# Substitutions in a minibinder against a Por secretion system sorting domain

The target is the Por secretion system C-terminal sorting domain from Kaistella antarctica.

Target sequence: MLSNGSSIKSNLIIYRDGNDFVLKSNSKIITGLEVYDASGRLLIQLKPNQKETRIDASAFVNGTYVLRIDQEGTLVTKKIIK

Starting binder: DFLSFFPFKTSDPLGRRFYLRIREVLRELRREVRENGPDSREARRLIRLLRRLQSILENFDEDVVVQ

A model of the two together, with the target as the first chain:
């Protein structure tokens, strides 16, 4: 929970659970979620329409990934490291 | 150069990679428009991708540490 506090654009908790990255929103529904690699190529595109969703990262190589997250029209970008 | 116009940290090479990706997509879009016009399905797809990449740079937040 340490790194996802005070952001005024989102109330998101993101953490790794085994082979998954788990996203939890405290307030708004996650209406869109995209995962890009470090070269800006789209890997995964989902429309979860839930407050919680999971990304299966078992096939991801170690490295940096970028999440584009849409919470009912509020857009935020998060960098994650596997 | 073009990077001097975008507000992101100079120590973050990820921003530079996404900027270069945007330029790559722009080149593809220009080619598609020249060949098939601005209203083709592929041109619309490239425009949507471009908007997503732009929003990534515009809404870049501080790192979220994932274990």
């Amino acid at each position: 929970m340490l790194s996802n506090g005070s952001s005024i654009k989102s109330n998101l908790i993101i953490y790794r659970d085994g082979n998954d990255f788990v996203l939890k929103s405290n307030s708004k529904i996650i209406t869109g979620l995209e995962v890009y690699d470090a070269s800006g190529r789209l890997l995964i595109q989902l429309k979860p329409n839930q407050k919680e969703t999971r990304i299966d990262a078992s096939a991801f190589v170690n490295g940096t990934y970028v999440l584009r997250i849409d919470q009912e029209g509020t857009l935020v970008t998060k960098k994650i490291i596997k | 150069d073009f990077l001097s116009f975008f507000p992101f940290k100079t120590s973050d090479p990820l921003g530079r990679r996404f900027y270069l990706r945007i330029r790559e997509v722009l080149r593809e879009l220009r080619r598609e428009v020249r060949e098939n016009g601005p209203d083709s399905r592929e041109a619309r797809r490239l425009i949507r991708l471009l908007r997503r990449l732009q929003s990534i740079l515009e809404n870049f937040d501080e790192d979220v540490v994932v274990q």

All structures and outcomes here are computed predictions, not measurements.

## R52S

With R52S, predicted binding improves. In the binder's third helix, R52 forms a salt bridge with target E34 but sits near the like charge of target R68. Serine hydrogen-bonds to E34 and still lies against R68, so relief of repulsion may explain the gain. This design becomes the template.

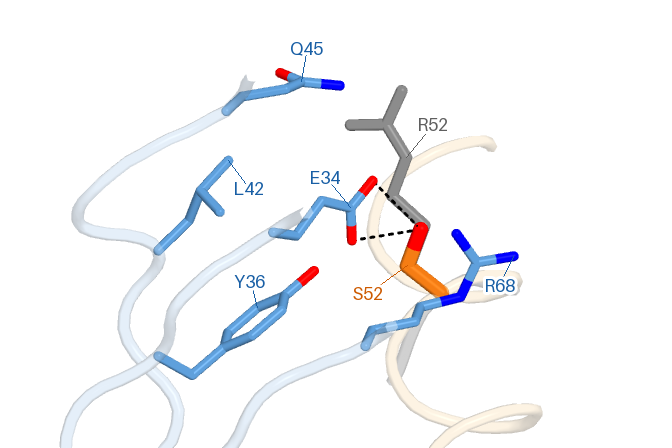
R52S, with the old side chain gray, the new one orange and target residues, including E34 and R68, blue. The close-ups each come from a single predicted structure, whose polar contacts are dashed; the description keeps to bonds found in a majority of the models.

## L3F

The L3F design is expected to bind about as well as the template. Neither side chain at this first-helix position makes lasting contact with the target. The template keeps L3.

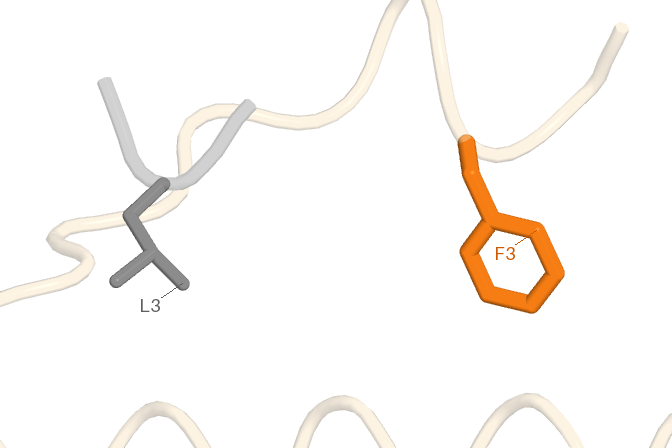
L3F, with the old binder overlaid on the new pose and no target residue near enough to draw.

## V65A

The V65A design's predicted affinity stays about level. In the binder's tail, valine only grazes target K79 and I81, so alanine seems to give up little by losing touch. V65 stays.

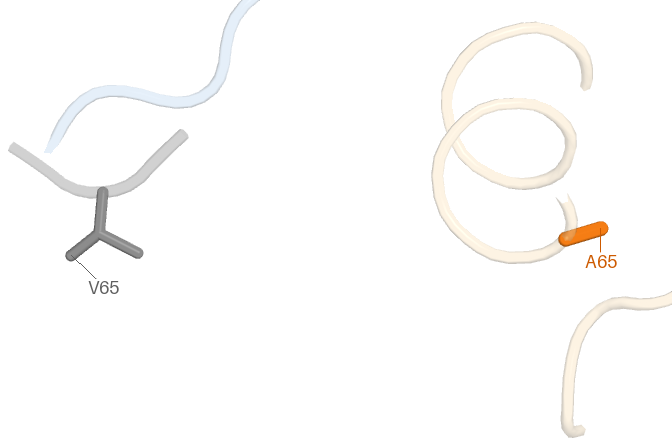
V65A, with the old binder overlaid on the new pose and no target residue in range.

## L14P

For L14P, the computed result is a large loss. In the binder's second helix, leucine rests against target A38, V66 and K79, while proline merely brushes K79. Proline probably costs hydrophobic packing and may also distort the helix. L14 stays.

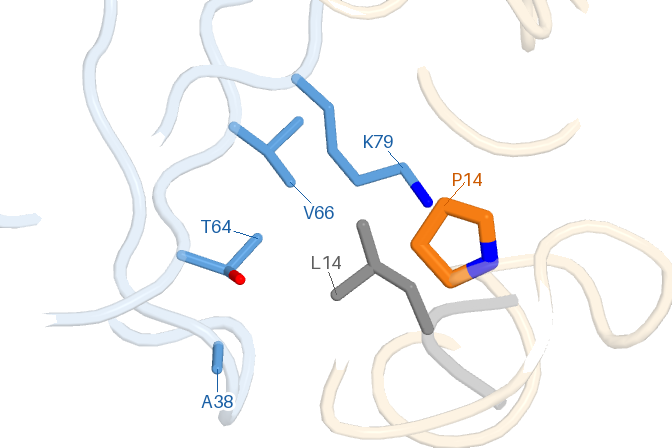
L14P beside target A38, T64, V66 and K79.

## D63T

Should D63T be adopted, the target is predicted to be held about equally tightly. The binder's tail trades a salt bridge to target K78 for packing against K79 and I81, apparently an even exchange. The template is unchanged.

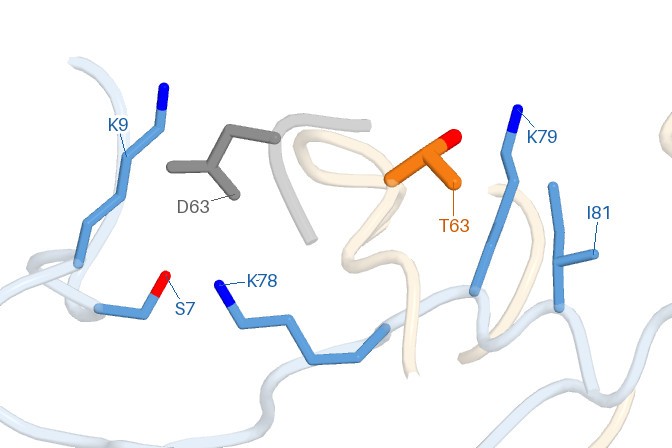
D63T near target K78, K79 and I81.

## L14F+R17L

L14F+R17L likely makes a much looser binder. In the template's second helix, L14 contacts target A38, V66 and K79, and R17 hydrogen-bonds to the A38 backbone. The new design has no reliable pose. Phenylalanine may crowd the site, and leucine cannot supply that hydrogen bond, but their effects cannot be separated. Both are dropped.

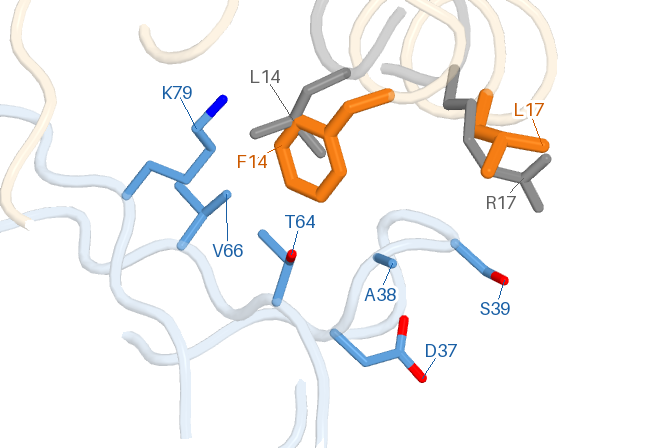
L14F+R17L with target residues including A38, V66 and K79.

## L14M

When it comes to L14M, predicted binding stays roughly where it was. Methionine keeps target A38 and V66 and reaches T64 in place of K79, while binder E24 gains a salt bridge to target R41. A flexible hydrophobic side chain of similar size seems acceptable here. The template retains leucine.

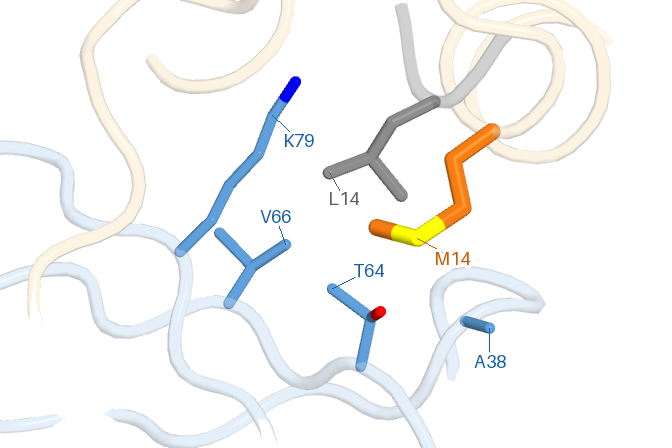
L14M among target A38, T64, V66 and K79.

## S55D

With S55D, binding is expected to stay about level with the template. In the binder's third helix, serine hydrogen-bonds to target R68; aspartate forms a salt bridge with it and packs against it and L75. The cost of stripping water from the charge may offset the new pairing. S55 stays.

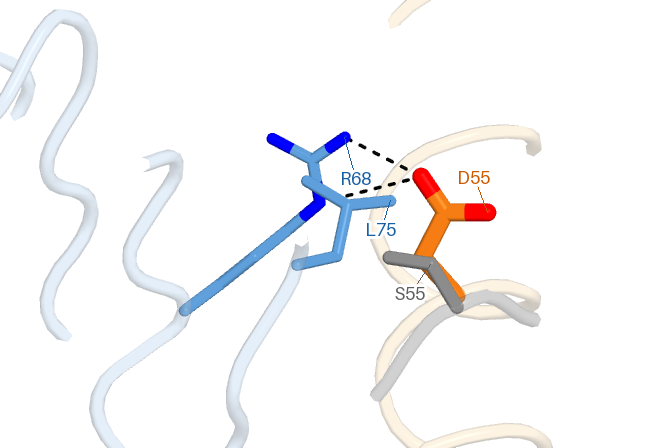
S55D beside target R68 and L75.

## G15A+E62D

The G15A+E62D design's affinity probably rises above the template's. Neither binder position holds a steady target contact before or after, so the contacts do not explain the gain. Alanine may stabilize the second helix, or aspartate may alter the tail, but neither is tested alone. Both enter the template.

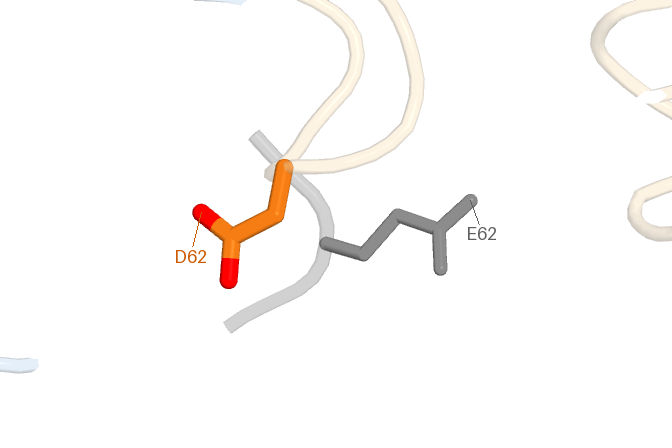
E62D, with the old binder overlaid on the new pose and no target residue close enough to show.

## R21Y+I56E

For R21Y+I56E, the prediction is a steep loss. Binder R21, in the second helix, lies against target G40 and hydrogen-bonds to its backbone, despite the nearby charge of R41. Binder I56, in the third, packs against target Y36, V66 and R68, with a backbone hydrogen bond to T77. The new design cannot be placed confidently. Burying glutamate in a largely hydrophobic patch is a plausible cause, though tyrosine may contribute. Neither is kept.

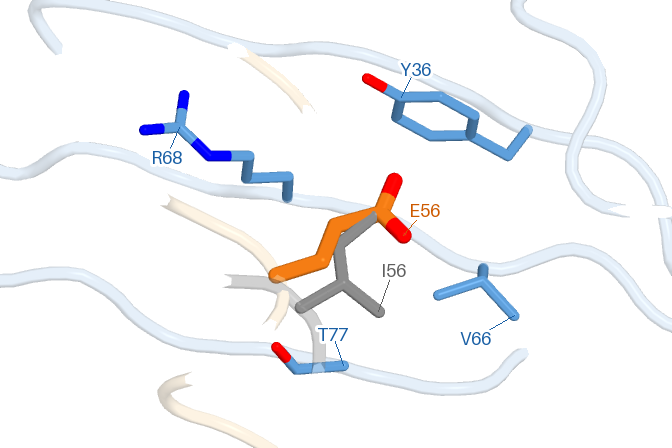
I56E overlaid on the earlier pose, with target Y36, V66, R68 and T77.

## S52Y+I56W

Should S52Y+I56W be adopted, the target is expected to be held far more weakly. Large rings replace the serine that hydrogen-bonds to target E34 and the isoleucine seated on Y36, V66 and R68, and no dependable pose emerges. Either ring, or both, may crowd the third helix off the target. The template stands.

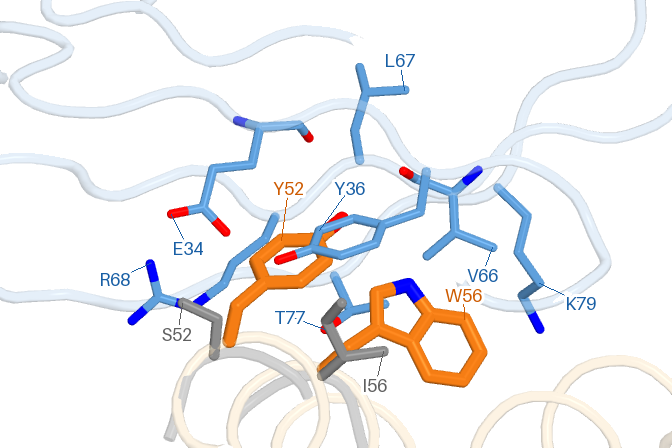
S52Y+I56W overlaid on the earlier pose, with target residues including E34, Y36 and R68.

## F18H

F18H likely loosens binding greatly. From the binder's second helix, phenylalanine covers target Y36, G40 and V66. Histidine loses Y36, and binder R21 loses its hydrogen bond to G40, although binder L14 picks up target T64. The smaller, more polar ring seems a poor fit for this hydrophobic surface. F18 stays.

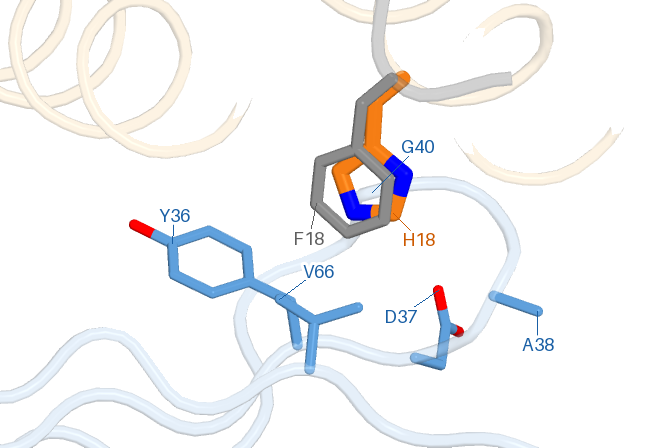
F18H near target Y36, G40 and V66.

## N59T

With N59T, predicted binding gets worse. Late in the binder's third helix, asparagine rests on target L75. Threonine instead packs against and hydrogen-bonds to T77, while binder I56 loses its own backbone hydrogen bond to T77. The new bond may simply displace a more useful one. N59 stays.

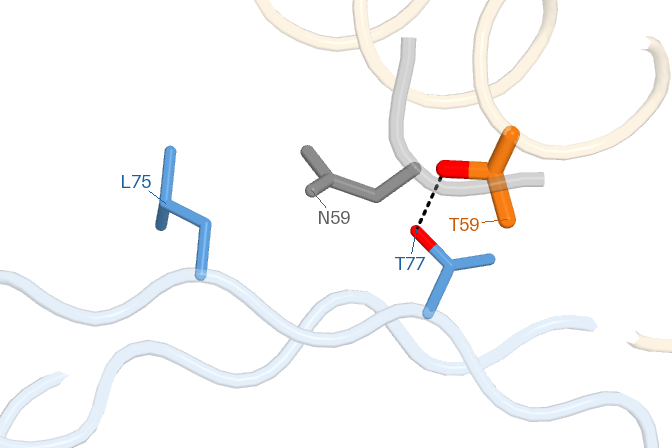
N59T beside target L75 and T77.

## I56Q

For the I56Q design, binding is expected to fall far below the template's. Isoleucine's packing on target Y36, V66 and R68 gives way to a complex with no trustworthy pose. This lone substitution suggests that even an uncharged polar group is unwelcome here. With the earlier paired substitutions, it points to a need for a compact hydrophobic side chain. I56 stays.

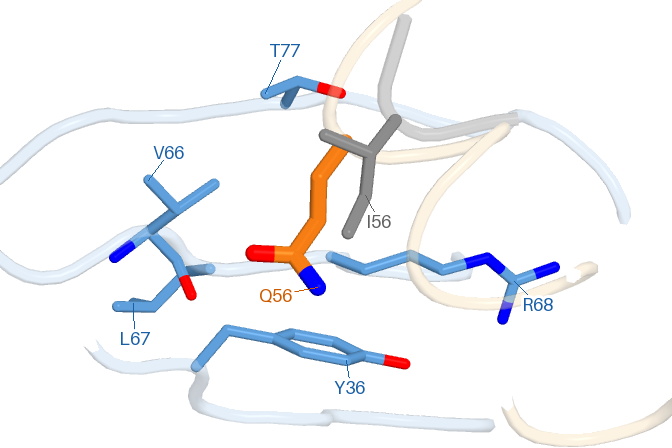
I56Q overlaid on the earlier pose, with target residues including Y36, V66 and R68.

## F60W

The F60W design's affinity probably climbs above the template's. Just past the binder's third helix, phenylalanine contacts only target K79, whereas tryptophan also reaches V66 and T77. Binder D61 gains a salt bridge to target K78. The broader ring appears to cover surface left unused. W60 joins the template.

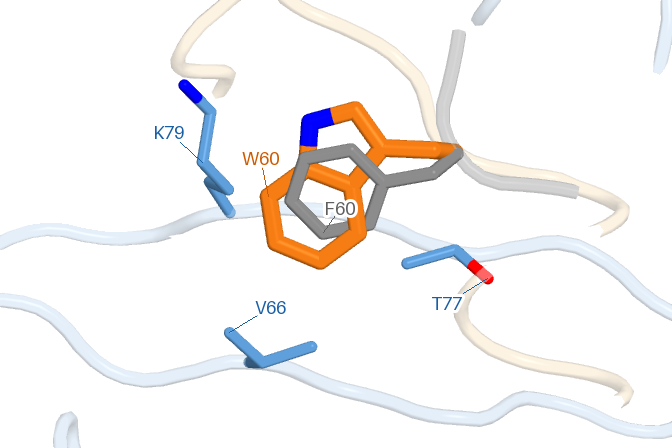
F60W against target V66, T77 and K79.

## F18K+D62S

The computed result for F18K+D62S is a large loss. In the template, F18 covers target Y36, G40 and V66, and D62 now makes a backbone hydrogen bond to target K79. The new pose is too uncertain to interpret. A charge on the hydrophobic patch is a likely cause, in keeping with F18H, but serine's share is unknown. Both are discarded.

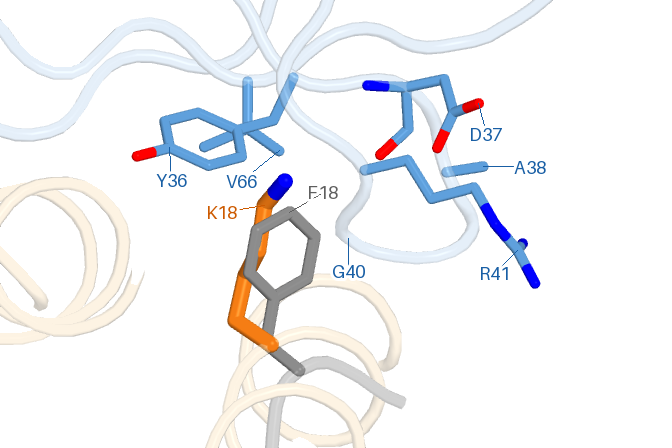
F18K overlaid on the earlier pose, with target residues including Y36, G40 and V66.

## D12Q+F18I

Should D12Q+F18I be adopted, the modelled hold on the target weakens. Glutamine loses the binder loop's salt bridge to target K79, and isoleucine only skims target G40, leaving Y36 and V66. Binder I56 and N59 gain contacts, while W60, D62 and V65 lose theirs with target K78 or K79. Either substitution could be responsible, and neither is kept.

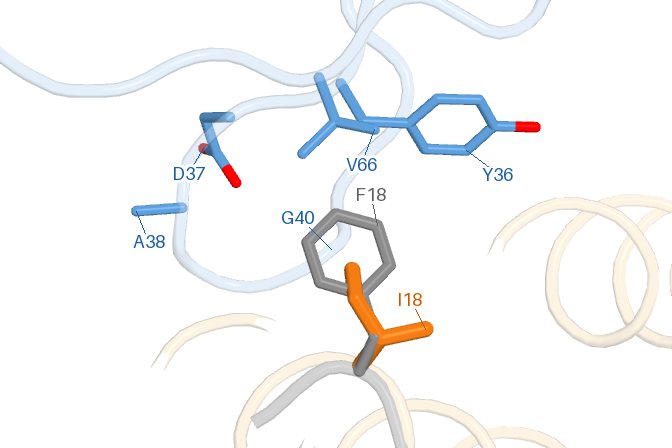
F18I near target Y36, G40 and V66.

## Q67L

Q67L likely makes the binder neither tighter nor looser. The terminal glutamine barely reaches target R16 and I81; leucine packs on I14, Y15, F21 and I80 and pairs its backbone with I81. However, binder V66 gives up target I14 and F21, and binder V65 shifts from K78 to I80 and I81. The tail seems to slide, exchanging equivalent contacts. Q67 stays.

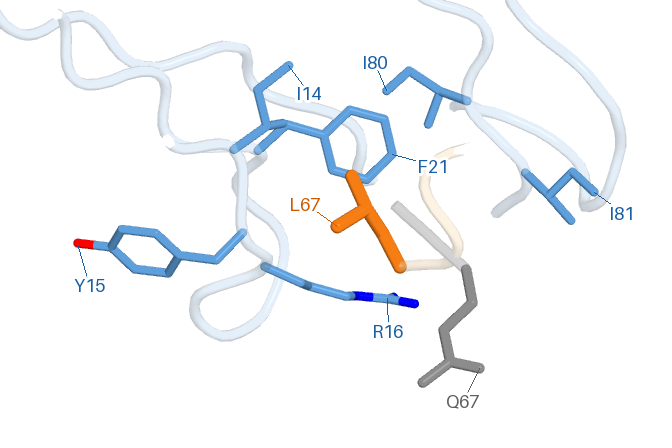
Q67L with target residues including I14, Y15, F21 and I80.

## Final design and target preferences

The best design carries G15A+R52S+F60W+E62D and is predicted to bind far better than the starting binder.

Final binder: DFLSFFPFKTSDPLARRFYLRIREVLRELRREVRENGPDSREARRLIRLLRSLQSILENWDDDVVVQ

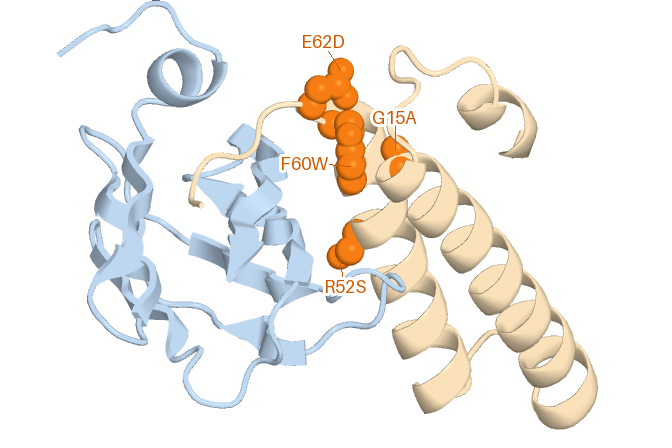
The final complex, with the target pale blue, the binder pale orange and substituted side chains as orange spheres.

The predictions favor hydrophobic cover over target A38, Y36 and V66: leucine or methionine at binder position 14, phenylalanine at 18, isoleucine at 56, and tryptophan at 60, which extends to target T77 and K79. Near target E34 and R68, they prefer serine to arginine at binder position 52 and accept serine or aspartate at 55. Asparagine fares better than threonine at 59. A15 and D62 are supported only as a pair.

In the final model, binder D12 and D61 form salt bridges with target K79 and K78. The tail pairs its backbone with target K79 and I81, and binder V66 covers target I14, Y15, F21 and I80. Binder positions 3, 63, 65 and 67 tolerate the substitutions tried.

The predictions argue against proline at binder position 14 and polar side chains at 18 or 56. Charges at 18 or 56 and bulky rings at 14, 52 or 56 also look unfavorable, though that evidence comes only from paired substitutions.